The binder, an antibody Fv, covers parts of two helices and the adjoining loops and strand of a response regulatory domain-containing protein from Myxococcia. This surface mixes hydrophobic side chains, charged groups and exposed backbone.

Target sequence: MLNCVLAVDDDLDILMAFKDVLELEGHRVLLARGGREALELLGQGERPDVILLDLMMPDGNGWEFRDRQLADASLASIPVVVISGQGVSAREVIALGVDDYLKKPVDVERLLGAVSRFASAREEDVPHA

Starting design: VH: QITLKESGPTLVKPTQTLTLTCSFSGFSLNTMGTAIGWIRQPPGKALEWLALINFKGQTAHTTSLKTRLTISKDTSKNQVVLTMTNMDPVDTATYYCARDKLTYSPRKTLDSIWGQGTTVTVSS VL: ELVLTQPPSVSAAPGQKVTISCSGSSSKLEILEVSWYQQLPGTAPKLLIYDNSNRPSGIPDRFSGSKSGTSATLGITGLQTGDEADYYCGTFDLDVNEEVFGGGTELTVL

Folding the sequences together gives this model.
Amino acid sequence: MLNCVLAVDDDLDILMAFKDVLELEGHRVLLARGGREALELLGQGERPDVILLDLMMPDGNGWEFRDRQLADASLASIPVVVISGQGVSAREVIALGVDDYLKKPVDVERLLGAVSRFASAREEDVPHA
Amino acid sequence: QITLKESGPTLVKPTQTLTLTCSFSGFSLNTMGTAIGWIRQPPGKALEWLALINFKGQTAHTTSLKTRLTISKDTSKNQVVLTMTNMDPVDTATYYCARDKLTYSPRKTLDSIWGQGTTVTVSS
Amino acid sequence: ELVLTQPPSVSAAPGQKVTISCSGSSSKLEILEVSWYQQLPGTAPKLLIYDNSNRPSGIPDRFSGSKSGTSATLGITGLQTGDEADYYCGTFDLDVNEEVFGGGTELTVL
């Protein structure tokens, strides 16, 4: 099903690759180059069905985003898929309590599969008369 | 000061259910990046991981013992409880609980603090 | 199923360097991160190394870790008699959601 996806990563090439792949499948894609930008989009009322989050952005930016997301009851239930480069172990991903984990470089089929699992509380909430 | 302490029976008969409690202080299991796991060590043998529970209440268990293990938390009491059914003499071991804490503010760190362990003997 | 293999024992004289290997039975270890634990006699294990090469606070830099392919290595320089312990490598396998430990290595300082 179609999702709204927020992708959060400081690497613009990665963000554009995600956007290209996900839009070809019909998803709506929001991009943020950092946790602050992601929080600003959410503060404007955007409610993605899933967040793709790079934890290893500079200055702890992804970690701080996750911490603030979890502290806000209106955001805490939004699923997060962590996109991991170096320095985040599988055990640590479980300790973070995220909904899925993808290792860079990200396999397109794994990305699409992860995103499709979170199709749709939004789709279910829309009446079909 | 962060502490963890394992408690429960030190002697259990075969087929009985073992219940171990990890009582902790100095941190909250509700904090992001926090998980508590159970590890055992038979006398003179290697470490064997059993289970974990994280701050969201998500759990994982070693595949070979999954049907015998239950892990739960009571954050109001600062406790994590491990239950293991159908005990057998091969389950004689020292049982440890351990807290892992991952933070990334300003930089990534991992801290791992273990209890002293409790020795459980399974014998008729 | 992933198995981590360590030598049963190693030894070296005080002041020298020793390495302890940890070999994975599967190419999975190439993408998994390795931790190392020290267990002094009669005590609980202590984390020495996480993410292949990082030291927790309070671990001196004479302890080091590396990983290449399916093999990880713990290095200890300037050996002290207080380093006599069992050493375990470990990794978490997300495919089965469980941690795997090596069989342990007994370090003797002669």

Numbering is sequential along each chain. Binder residues are marked VH or VL, and unmarked residues belong to the target. One target helix contributes W63, R66, D67 and L70, and the other A90 to L96, flanked by loop residues V88, S89 and G97 to D99 and followed by Y101 and K103. All structures and effects on binding described here come from computation rather than experiment. Each trial is compared with the template, the best design up to that point.

Trial 1 combines VH Q58M + VL D51H. The glutamine rests against G97, and the aspartate lies near the similarly charged E92. Predicted affinity is lower, so the template is kept. Methionine still touches G97 and histidine meets E92, but VL L94 loses contact with I94. Any relief of charge repulsion appears to be outweighed, although the cost cannot be assigned to either replacement.

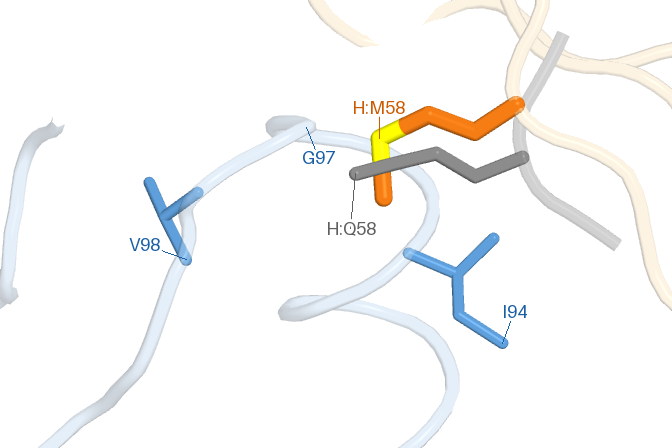
VH Q58M beside target I94, G97 and V98, with the old side chain gray, the new one orange and target residues blue. Each close-up shows one of several predicted models, with close polar atoms joined by dashes; the text follows the consensus of the predictions, so the two can differ.

Trial 2 tests VH G33V + VL E33L. The glycine, in CDR-H1, grazes W63 and A95, while the CDR-L1 glutamate lies against S89. The pair is predicted to impair binding severely and is dropped. The complex cannot be modelled reliably, so there are no contacts to explain the loss.

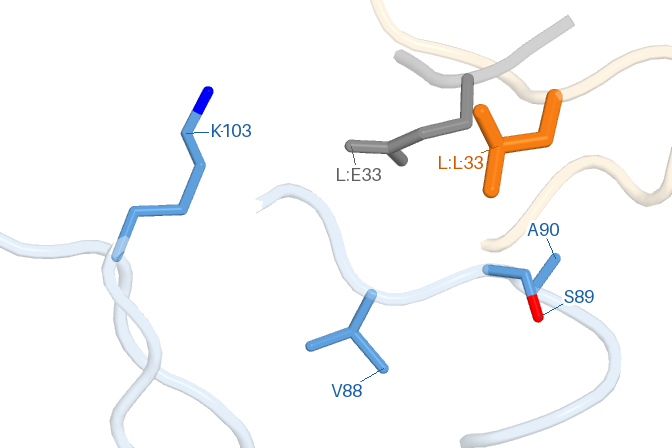
VL E33L with target V88, S89, A90 and K103.

Trial 3 alters CDR-H3 with VH L102V + VH K108I. The leucine contacts W63 and E92, and the lysine forms a salt bridge with E92. This variant ranks better and becomes the template. Valine touches W63, R91 and A95, and isoleucine lies against W63 and E92, though VL L94 leaves I94. Covering the tryptophan with a nonpolar side chain may be worth more than the salt bridge, but the two replacements are not tested separately.

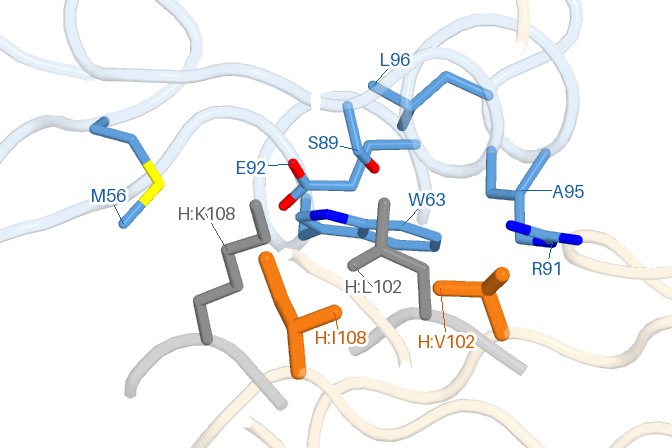
VH L102V + VH K108I among target W63, R91, E92 and A95.

Trial 4 introduces VH L29M + VH A35V at two CDR-H1 positions that have no consistent contact with the target. Predicted affinity is higher, and both are carried forward. Methionine remains out of contact, whereas valine reaches I94 and A95. VL L94 also regains I94, and VL D51 is no longer close to E92. The larger valine plausibly fills a hydrophobic gap beside the helix, although an indirect effect of methionine is possible.

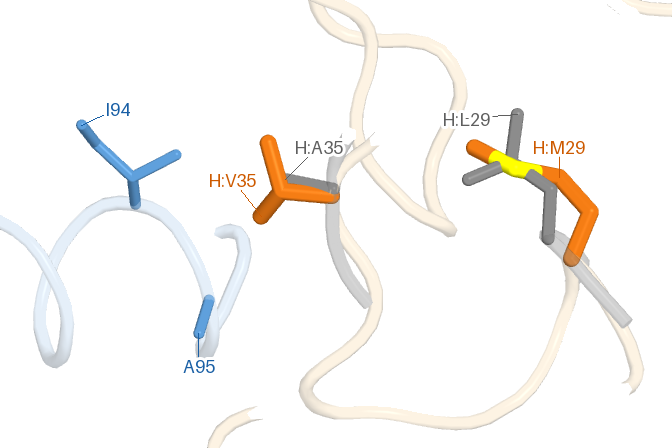
VH L29M + VH A35V with target I94 and A95.

Trial 5 pairs VH N54D + VH I108P. The asparagine hydrogen-bonds to the I94 backbone, and the isoleucine touches W63 and E92. The combination is predicted to be harmless but brings no gain, and the template stands. Proline retains both of the isoleucine's partners, suggesting that another compact nonpolar residue can serve here. Aspartate only brushes I94 and G97, and contacts from VH M32, VH L52 and VH Q58 are lost. The contacts do not explain why this costs so little.

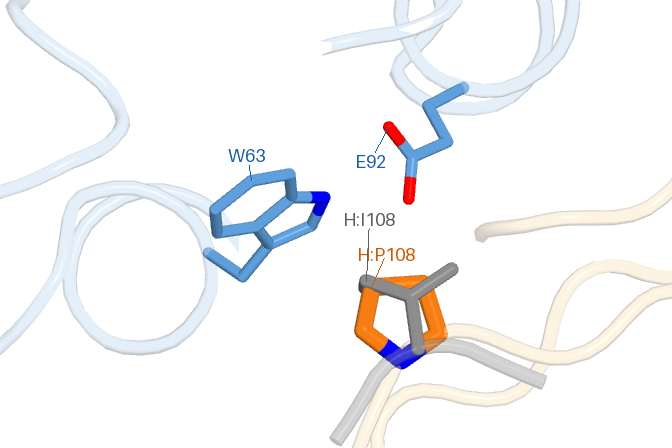
VH I108P next to target W63 and E92.

Trial 6 makes VH G33M + VH Y104F. In the template, the glycine forms a backbone-to-backbone hydrogen bond with A95, and the tyrosine rests on G60 and W63. The variant ranks worse and is set aside. Methionine touches W63 and A95 without that bond, and neighbouring VH M32 loses W63. Phenylalanine contacts W63, E64 and D67. A side chain at VH position 33 may prevent the loop from approaching the helix closely.

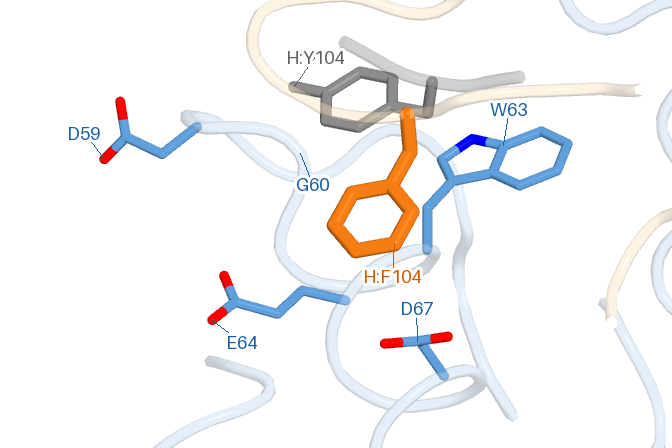
VH Y104F near target G60, W63, E64 and D67.

Trial 7 tests VH V102L + VL I31D. The valine contacts W63, R91 and A95, while the isoleucine only just reaches K103. These replacements are predicted to improve binding, and both enter the template. The restored leucine keeps the valine's partners and adds E92, whereas aspartate makes no lasting contact. Elsewhere, VH M32 gains L96 and VL L94 gains a backbone hydrogen bond to Y101. Leucine may fill its site more completely, which would point to VH K108I as the useful part of trial 3.

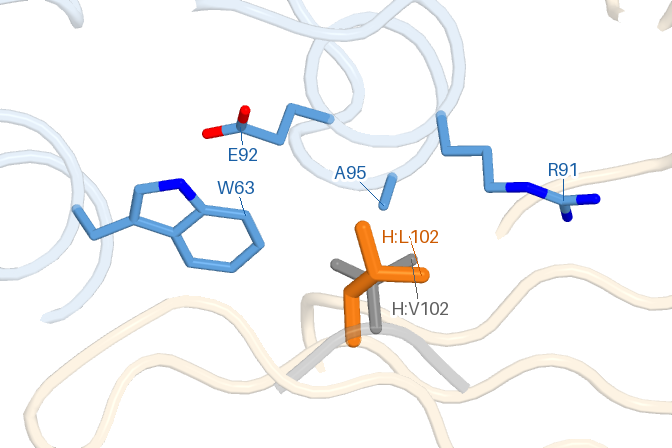
VH V102L with target W63, R91, E92 and A95.

Trial 8 combines VH G33F + VH Y104H, replacing the glycine bonded to A95 and the tyrosine lying on W63. The pair is predicted to be harmful and is not retained. Phenylalanine spreads over W63, R66, D67, L70, A95 and L96, and histidine touches W63 and D67. However, the backbone bond disappears, and VH M32 loses W63, R66 and L96. The phenyl ring seems to compete for a surface that its neighbour already covers.

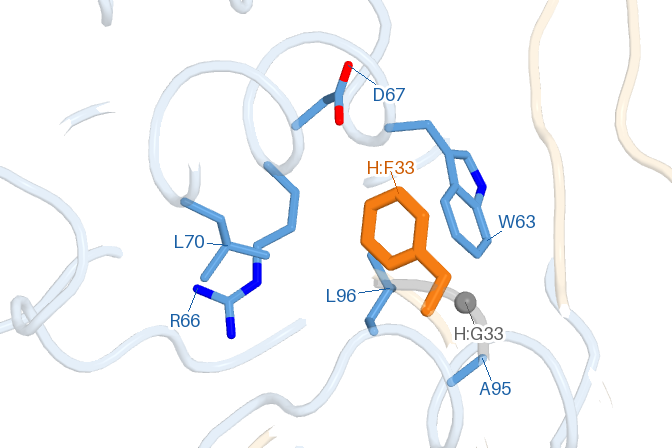
VH G33F among target W63, R66, D67, L70, A95 and L96.

Trial 9 introduces VH M32H + VL D95F. The methionine spans both helices through W63, R66, D67, L70 and L96, and the CDR-L3 aspartate forms a salt bridge with K103. Predicted affinity is lower, leaving the template unchanged. Histidine keeps only D67 and L70, and phenylalanine finds no stable partner. A rigid, polar ring probably fits this patch less well than flexible methionine, and the missing salt bridge may add to the loss.

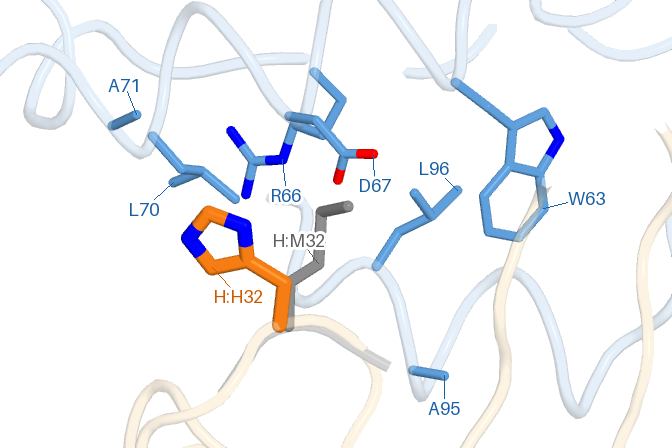
VH M32H with target W63, R66, D67, L70 and L96.

Trial 10 makes VH L52W + VH Y104M, where the leucine touches I94 and the tyrosine W63. The variant ranks about level with the template and is not adopted. Tryptophan maintains the I94 contact, and methionine lies against G60 and W63. Both sites appear to accept other large hydrophobic residues, which makes the glycine replacements the likelier source of harm in trials 6 and 8.

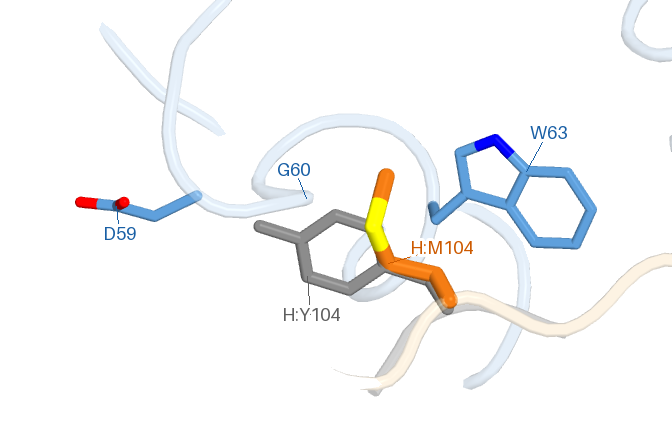
VH Y104M beside target D59, G60 and W63.

Trial 11 pairs VH N54I + VL D31N. The VH asparagine bonds to the I94 backbone, and the VL aspartate has no regular partner. The combination is predicted to impair binding and is discarded. Isoleucine only skims I94 and G97, and the new asparagine scarcely touches K103. VH V35 loses I94, and the hydrogen bonds from VH Q58 to V98 and VL L94 to Y101 disappear. Because aspartate at VH position 54 also lacks the I94 bond yet is tolerated in trial 5, the likelier problem is a branched, nonpolar side chain disturbing its neighbours.

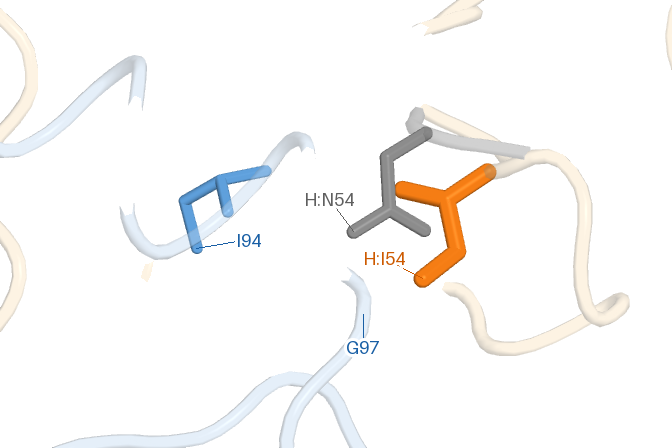
VH N54I near target I94 and G97.

Trial 12 tests VH G33N + VH F55Y. The glycine bonds to the A95 backbone, and the CDR-H2 phenylalanine covers L70, L96 and G97. Predicted affinity is much lower, and neither is kept. Asparagine makes only glancing contacts and lacks the A95 bond, while VH M32 loses W63 and L96. Tyrosine holds L70 and L96 and bonds to the L96 backbone, but gives up G97. The pattern again suggests a displaced CDR-H1, although the tyrosine may share the cost.

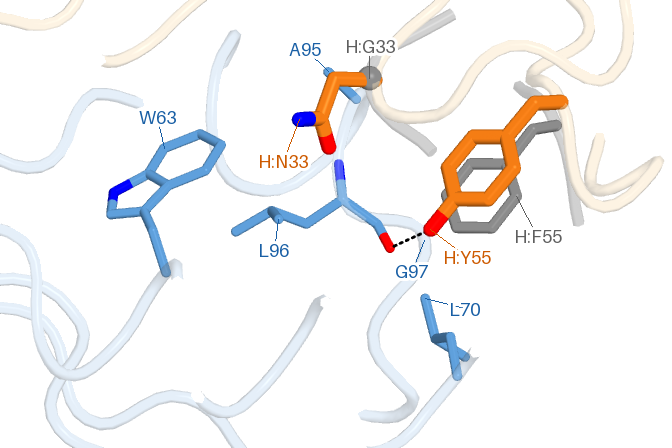
VH G33N + VH F55Y with target W63, L70, A95, L96 and G97.

Trial 13 combines VH Q58H + VH D100K. The glutamine touches G97 and bonds to the V98 backbone, and the aspartate forms a salt bridge with R91. The variant ranks far worse and is dropped. Lysine places a positive charge beside R91, and histidine retains only a faint contact with G97. The hydrogen bonds from VL Y37 to R91 and VL E33 to A90 are also lost. Repulsion at the arginine is probably the main cause, and a new salt bridge between VL D31 and K103 does not compensate.

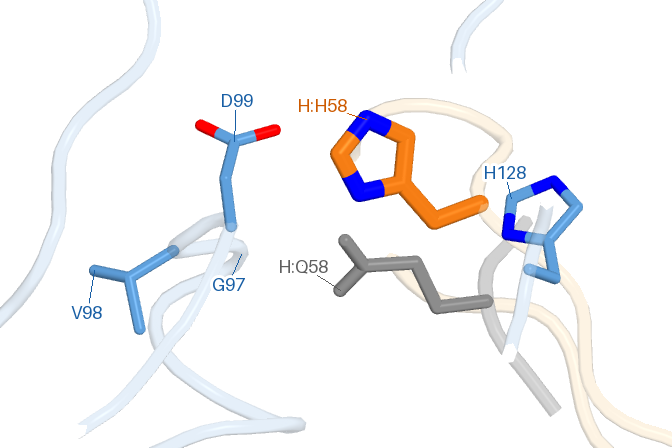
VH Q58H beside target G97, V98 and D99.

Trial 14 introduces VH L102F + VH I108K. Both existing residues contact W63 and E92, and the leucine also meets R91 and A95. The pair is predicted to be harmful, so the template remains. Phenylalanine keeps R91, E92 and A95, and lysine restores the E92 salt bridge, but neither touches W63. As in trial 3, covering the tryptophan appears to matter more than pairing with the glutamate.

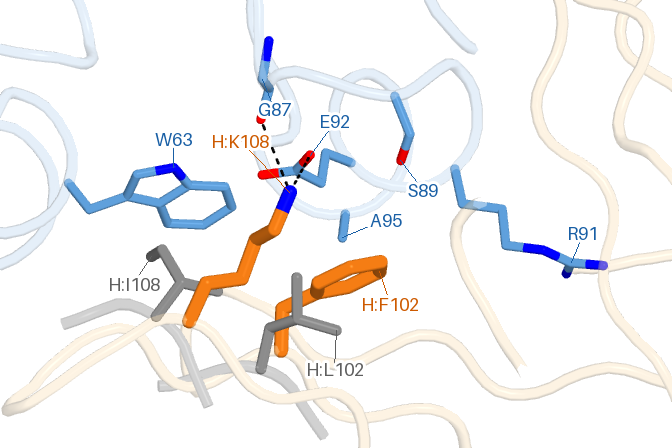
VH L102F + VH I108K among target W63, R91, E92 and A95.

Trial 15 makes VH N30S + VL D31S, replacing two residues without persistent target contacts. Predicted affinity is essentially unchanged, and the template is kept. Neither serine engages the target consistently, suggesting that the gain in trial 7 does not depend on a negative charge at VL position 31.

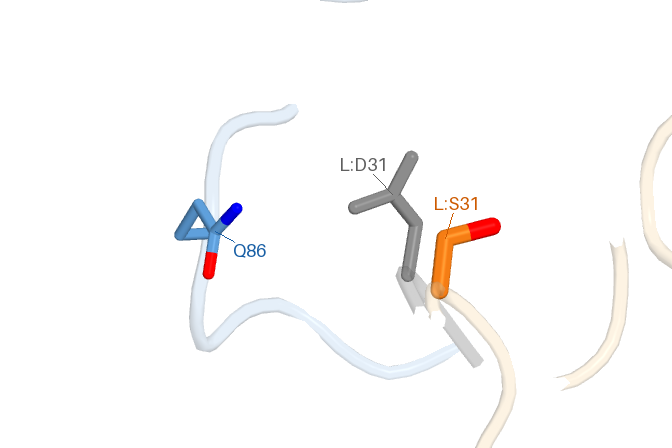
VL D31S with target Q86.

The best design overall is the template from trial 7, which differs from the start by VH L29M + VH A35V + VH K108I + VL I31D. It ranks far better than the starting design, and its interface is predicted with confidence.

Final design: VH: QITLKESGPTLVKPTQTLTLTCSFSGFSMNTMGTVIGWIRQPPGKALEWLALINFKGQTAHTTSLKTRLTISKDTSKNQVVLTMTNMDPVDTATYYCARDKLTYSPRITLDSIWGQGTTVTVSS VL: ELVLTQPPSVSAAPGQKVTISCSGSSSKLEDLEVSWYQQLPGTAPKLLIYDNSNRPSGIPDRFSGSKSGTSATLGITGLQTGDEADYYCGTFDLDVNEEVFGGGTELTVL

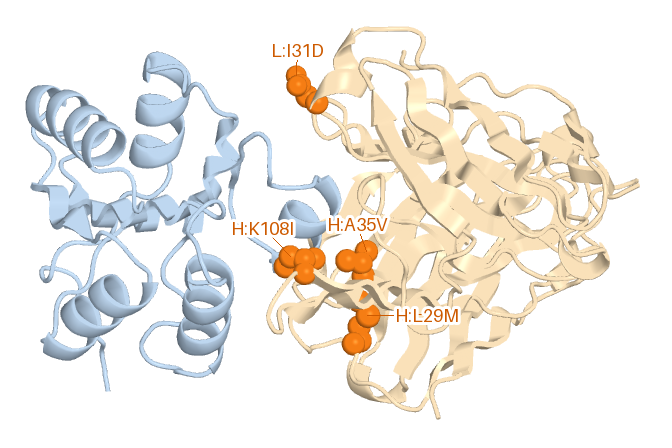
The whole final complex, with the target pale blue, the binder pale orange and side chains that differ from the start as orange spheres.

The predictions favor hydrophobic coverage of both helices, with the caveat that every position is judged from paired replacements. Flexible VH M32 and aliphatic VH L102 and VH I108 gather around W63. VH V35, VH L52, VL F92 and VL L94 cover I94, while aromatic VH F55 spans L70 and L96. The favored polar contacts center on R91, which meets acidic VH D100 and VL E99 and the hydroxyl-bearing VL S35 and VL Y37. VL D95 pairs with K103, and VH Q58 and a small polar residue at VH position 54 suit the exposed backbone from I94 to V98.

VH positions 30, 52 and 104 and VL position 31 appear to allow some variation. The predictions favor keeping glycine at VH position 33, where the backbone bonds to A95 and every variant with a side chain ranks worse. They also argue against a positive charge beside R91, a branched hydrophobic residue at VH position 54, and trading contact with W63 for a salt bridge to E92.